Fitting a small helical binder to a yippee-like protein

An exposed patch of aromatic side chains poses an awkward chemical problem. The rings offer greasy surface to bury, but a binder has to match their shape while also accommodating the charges and backbone groups around them. This site on the yippee-like protein of Euplotes crassus is such a patch, spread across strands and loops. Every structure and binding outcome here comes from computation, with nothing measured.

The target sequence is: MKIIEYIEADNKYKCLSCKAHLSAVDSVVSKEFKGSTGVAYLIEDVVNTFDGTSEERELMSGVHVVCDIFCVKCYSYVGWRYLKAYREDQKYKEGKFILERALLSKETS

The starting design, a 66-residue minibinder, is: QKAIFSKKEIRVLRYRLRTLLKILKNPKSYERFYKKQGFTEAEFEDDLKELIREVRRKLAEAEKQQ

A model of the two together, with the target as the first chain:
């Protein structure tokens, strides 16, 4: 019943809990981010997630407006999406996603 | 046969449980999502409750291994 997308790429990140595809490895913009569970990745495109409520959040690079994102299949929290960056040098993040590495499984085929 | 859970896996399960309970507190705020998936609000709530039961079962099993 749930609408689930599949990534054709050989190398991908999947939801740790349910293995739904979340991102191609090639979509990773930077691995130099941190989340509540440790290392986090800035990612251009993510599939199979839905947005929580927006909120202002203090991050390492200042305050942003973000929403948490959840796996569509199992509803696990997997990261957040940047909605607004107040600092000009941070606006490149707007519209991009964070996935927390500890919440992912990597597939390499 | 019982699953063996690492400390990291237990932490992820606890975080997942907290998340599911938070969503269940106000399912209406996710209306765009569940309507896009073809669910009624009741169906979305039932799915959440089933996932919560599953996560609680796994956490109970992991705690016996402590």
């Amino acid at each position: 019943m749930k609408i689930i997308e599949y990534i054709e790429a050989d190398n991908k990140y999947k939801c740790l809990s349910c293995k739904a595809h979340l991102s191609a490895v090639d979509s990773v913009v930077s691995k130099e981010f941190k989340g509540s569970t440790g290392v986090a990745y800035l990612i251009e495109d993510v599939v199979n997630t839905f947005d929580g409520t927006s909120e202002e959040r203090e991050l390492m690079s200042g305050v942003h407006v973000v929403c948490d994102i959840f796996c569509v299949k199992c509803y696990s929290y997997v990261g957040w999406r940047y909605l607004k960056a107040y600092r000009e040098d941070q606006k490149y993040k707007e519209g991009k996603f964070i996935l927390e590495r500890a919440l992912l499984s990597k597939e390499t085929s | 046969q019982k699953a063996i859970f690492s400390k990291k896996e237990i932490r992820v399960l606890r975080y997942r449980l907290r998340t599911l309970l938070k969503i269940l507190k106000n399912p209406k705020s996710y209306e765009r999502f569940y309507k896009k998936q073809g669910f009624t609000e009741a169906e979305f709530e039932d799915d959440l409750k089933e996932l919560i039961r599953e996560v609680r079962r796994k956490l109970a099993e992991a705690e016996k291994q402590q």

The binder's three helices meet a surface that includes the target's Phe50 and Phe70, in strands, and Tyr75, in a loop. A script picks the replacements, and each mutant is built on and compared with the best design so far, the incumbent.

What does Ile23Met do in the binder's first helix? It brings a large predicted gain, and the mutant becomes the incumbent. Isoleucine rests against the target's Phe70, whereas methionine also reaches Phe50 and Tyr75. Its longer, unbranched side chain probably lets it bend between the rings and bury more of their surface.

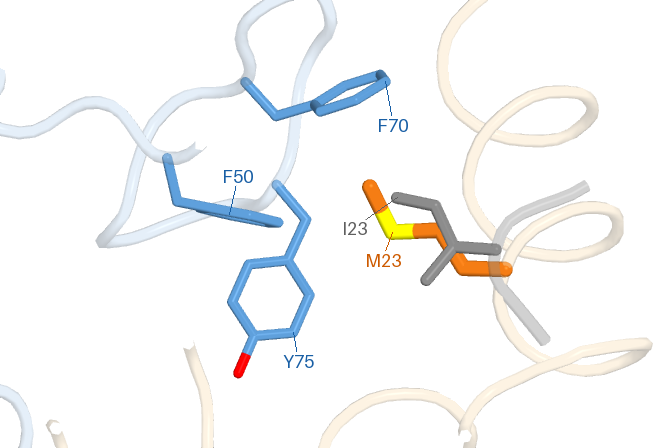
Ile23Met beside the target's Phe50, Phe70 and Tyr75, with the old side chain in gray, the new one in orange and target residues in blue. Each close-up shows one of several predicted models, with close polar atoms joined by dashes; some don't hold up in repeat predictions, and the text doesn't count them.

How does a ring fare in the same place, with Met23Phe? This mutant is predicted to bind worse, so methionine stays. Phenylalanine touches the same target residues, Phe50, Phe70 and Tyr75, so the contacts alone do not explain the loss. A rigid ring may settle among them less comfortably than a flexible chain.

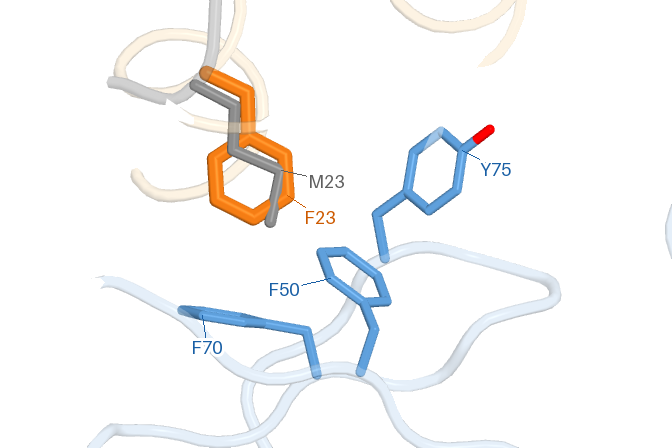
Met23Phe with the target's Phe50, Phe70 and Tyr75.

What if Met23Phe is paired with Leu51Ala in the third helix? The pair scores below the incumbent. Phe23 again meets the target's aromatic cluster, while alanine only grazes the target's Tyr75, where leucine lay against both Cys74 and Tyr75. Since Met23Phe is unfavorable by itself, the loss cannot be pinned on alanine.

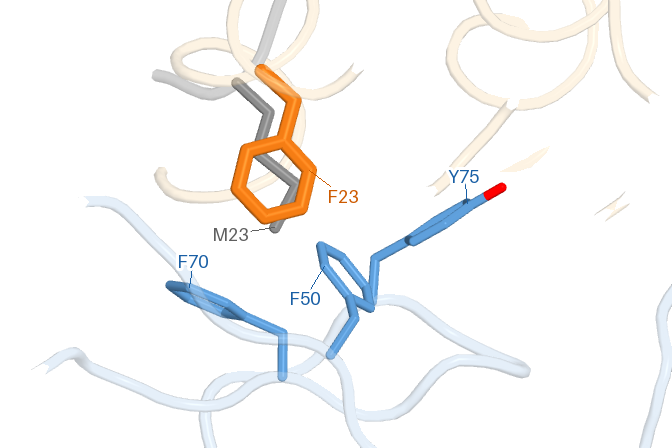
Met23Phe in the double mutant, with the target's Phe50, Phe70 and Tyr75.

What happens with Gln37Tyr in the second helix? Predicted binding is weaker, and glutamine is retained. Gln37 lies against the target's Ile3 and hydrogen bonds to its backbone. Tyrosine gives up both interactions and leans on the target's Lys2, apparently a poor exchange for a well-placed amide.

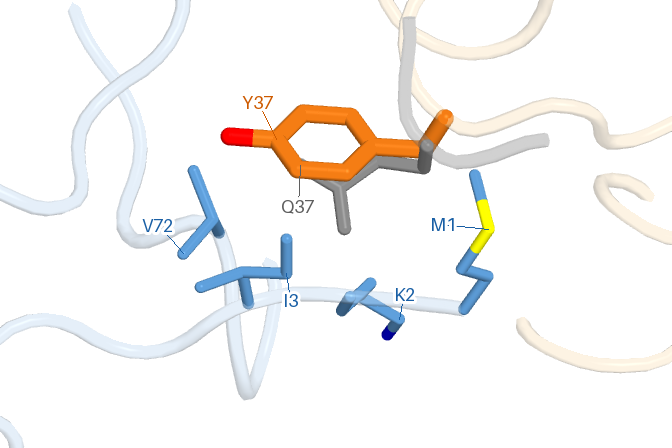
Gln37Tyr near the target's Met1, Lys2, Ile3 and Val72.

How do Arg16Met and Asp47Met fare together? The result is a large predicted loss. The binder's Arg16 hydrogen bonds to the target's Ser76 and the backbone of Cys74, while Asp47 forms a salt bridge with the target's Lys2 and a hydrogen bond with Tyr75. The methionines preserve none of these bonds and make only glancing contact.

Elsewhere, the binder's Met23, Gln37 and Leu51 lose packing against the target's Tyr75, Ile3 and Cys74, respectively, though its Val12 gains Leu103 and its Tyr30 gains Gly52. Losing the polar anchors plausibly unsettles the interface, but neither replacement is tested alone.

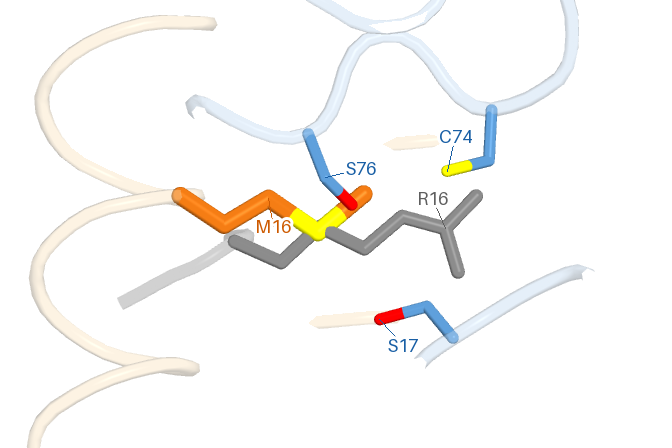
Arg16Met with the target's Ser17, Cys74 and Ser76.

What comes of combining Phe39Trp, in a binder loop, with Ala60Arg in the third helix? This mutant is predicted to bind better, and both replacements carry forward. Tryptophan lies against the target's Lys2, as phenylalanine did, and position 60 has no lasting target contact either way. The binder's Gln37 also loses its packing against Ile3. A broader ring could cover the lysine better, and arginine could favor the helix, but the contacts do not show which replacement deserves credit.

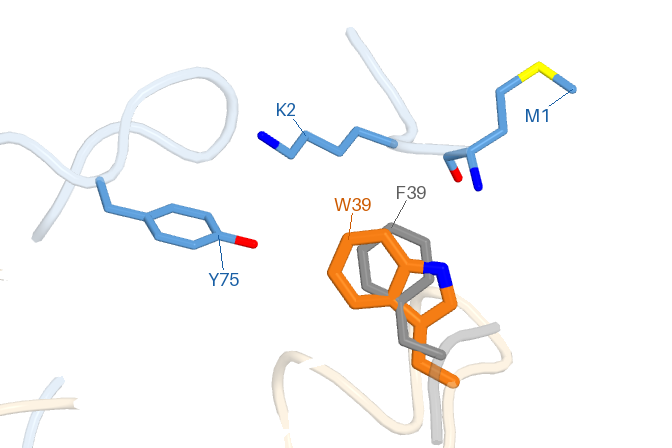
Phe39Trp near the target's Met1, Lys2 and Tyr75.

What does returning to isoleucine, Met23Ile, do in this new background? The mutant scores far below the incumbent. Isoleucine merely brushes the target's Phe50, Phe70 and Tyr75, and the binder's Tyr30 loses contact with Phe70 too. A shorter side chain that branches near the backbone seems unable to fill methionine's space.

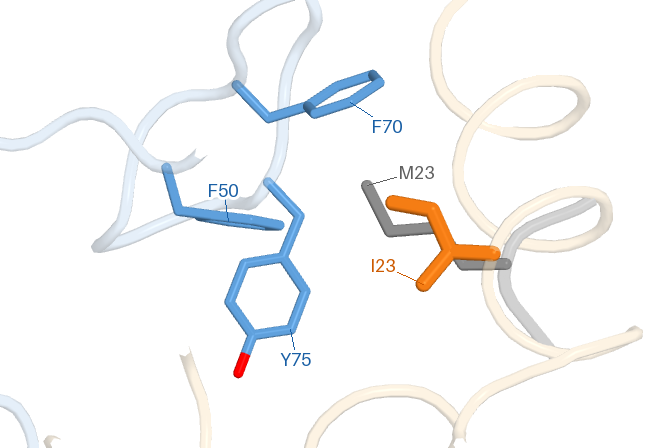
Met23Ile with the target's Phe50, Phe70 and Tyr75.

How does Val12Leu, in the first helix, compare? Predicted binding is stronger, making this mutant the incumbent. Valine skims the target's Leu16 and Ser17, while leucine skims Leu16 and Leu103. Such faint contacts explain little, although leucine's greater preference for helices and its more hydrophobic neighbors might both help.

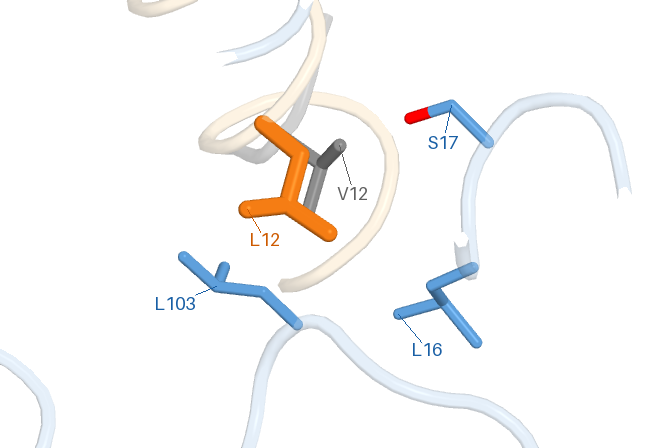
Val12Leu near the target's Leu16, Ser17 and Leu103.

What about Tyr15Arg, a turn along that helix? It scores about level with the incumbent and is not adopted. Arginine keeps tyrosine's packing against the target's Tyr77 and adds a hydrogen bond to Ser36. That bond may do little more than replace one to water.

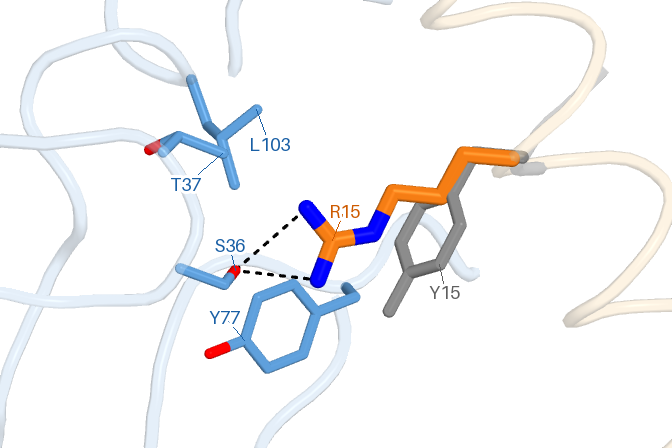
Tyr15Arg with the target's Ser36, Thr37, Tyr77 and Leu103.

Does the picture change when Tyr15Arg comes with Leu51Ser? Predicted binding is essentially unchanged, and the incumbent stands. This time arginine only brushes the target's Thr37, Tyr77 and Leu103, while serine keeps leucine's contact with Tyr75. The arginine's shifting contacts suggest that it has no strongly preferred seat.

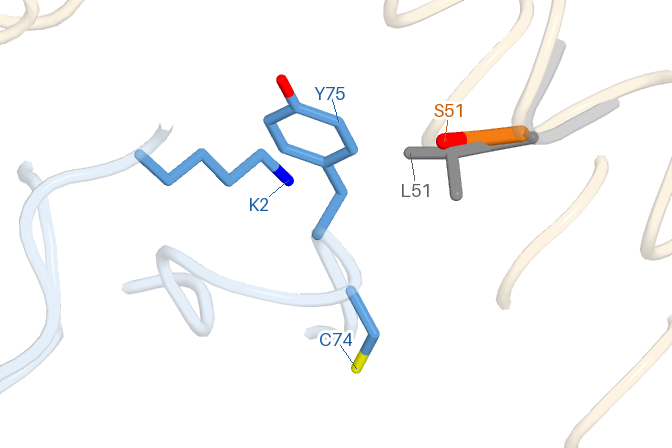
Leu51Ser in the double mutant, near the target's Lys2, Cys74 and Tyr75.

What is the effect of Thr19Ile in the first helix? It gives a predicted loss, so threonine remains. Both side chains sit against the target's Phe70, leaving no obvious cause in the contacts. Isoleucine may be too bulky here, or threonine's hydroxyl may suit a partly exposed spot.

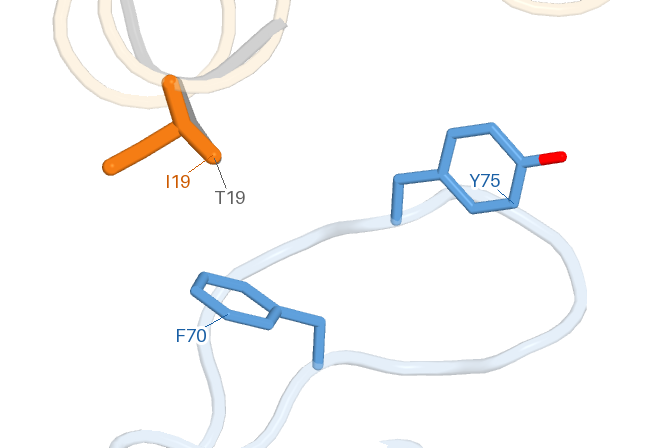
Thr19Ile with the target's Phe70 and Tyr75.

How does Leu51Ser behave alone? The prediction hardly moves, and leucine stays. Serine still touches the target's Tyr75 despite being smaller and polar, which suggests that this contact does not depend on a large hydrophobic side chain.

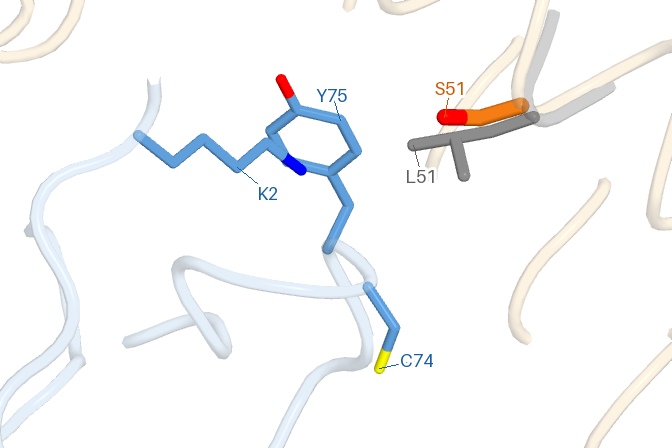
Leu51Ser near the target's Lys2, Cys74 and Tyr75.

What follows from Arg32Ala in the second helix? This mutant scores much like the incumbent, which is kept. Neither side chain makes sustained contact with the target, so removing the charge probably leaves the interface undisturbed.

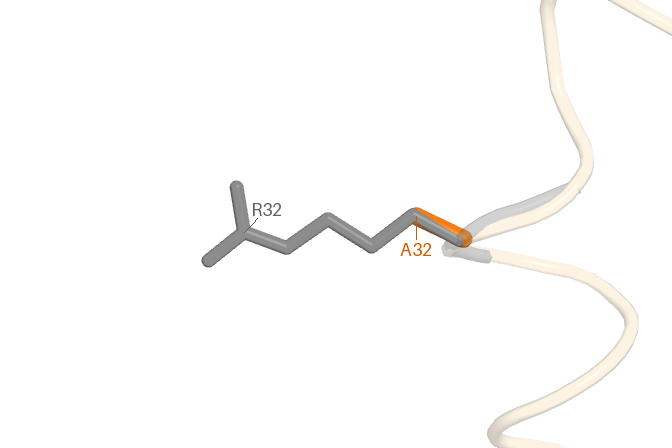
Arg32Ala, with no target residue near enough to be drawn.

And what of Ser29Ala in the second helix with Glu63Ala in the third? There is no appreciable predicted change, and neither is carried forward. Position 29 grazes the target's Thr53 as either serine or alanine, and position 63 has no regular partner on the target. The pair seems to have little to gain or lose.

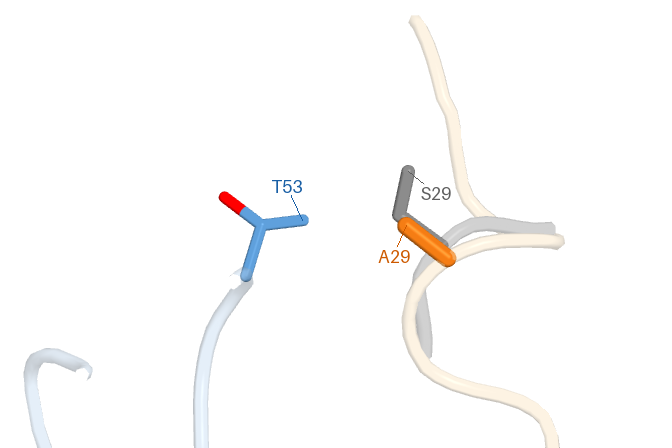
Ser29Ala beside the target's Thr53.

How does Met23Leu fare among the aromatic rings? It is predicted to bind much worse than the incumbent. Leucine holds on to the target's Tyr75 but loses Phe50 and Phe70. Taken with isoleucine and phenylalanine, this suggests that hydrophobicity is not enough, and that methionine's combination of reach and flexibility is what fits.

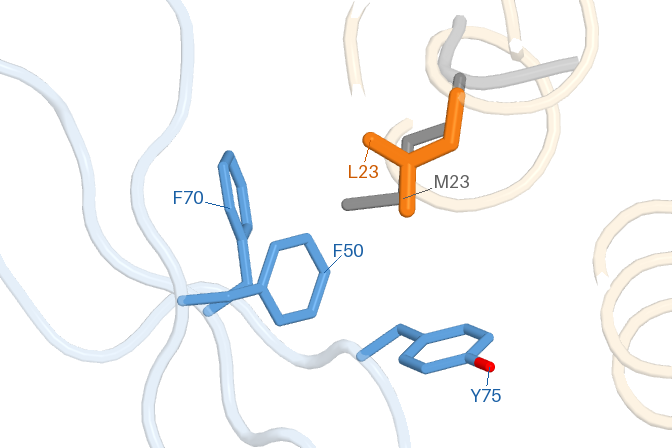
Met23Leu with the target's Phe50, Phe70 and Tyr75.

What does Tyr15Arg do alongside Lys49Arg in the third helix? Predicted binding stays about the same, as does the choice of incumbent. Arg15 again rests on the target's Tyr77 and hydrogen bonds to Ser36. Position 49 keeps its positive charge and still has no persistent target contact, consistent with the flat result.

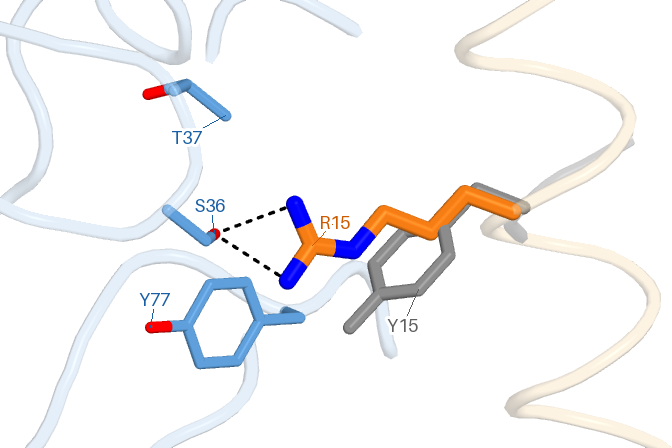
Tyr15Arg in the double mutant, with the target's Ser36, Thr37 and Tyr77.

The best design overall carries Val12Leu, Ile23Met, Phe39Trp and Ala60Arg. It is predicted to bind far better than the starting design, and its interface is modelled with confidence.

Its sequence is: QKAIFSKKEIRLLRYRLRTLLKMLKNPKSYERFYKKQGWTEAEFEDDLKELIREVRRKLREAEKQQ

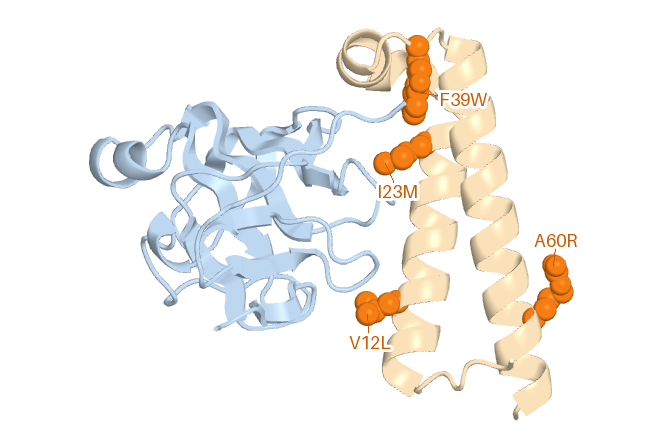
The final complex, with the target in pale blue, the binder in pale orange and the side chains that differ from the start as orange spheres.

For this target, the predictions favor a long, flexible, hydrophobic side chain spanning Phe50, Phe70 and Tyr75. Methionine at binder position 23 does this best of those tried. Around it, the binder's Thr19 meets Phe70, Tyr30 and Phe33 meet Phe50, and Leu20, Phe33, Phe44 and Leu48 surround Tyr75, though of these only Thr19 is tested.

The predictions also favor keeping the polar partners around that core: the binder's Arg16 for the backbone of Cys74, Gln37 for the backbone of Ile3, and Asp47 for Lys2 and Tyr75. Leucine is preferred to valine at binder position 12, and Trp39 and Arg60 are supported as a pair. Positions 15, 29, 32, 49 and 63 tolerate the changes tried, as does serine at 51. The predictions argue against branched or aromatic side chains at 23, isoleucine at 19, tyrosine at 37, and exchanging both Arg16 and Asp47 for methionine.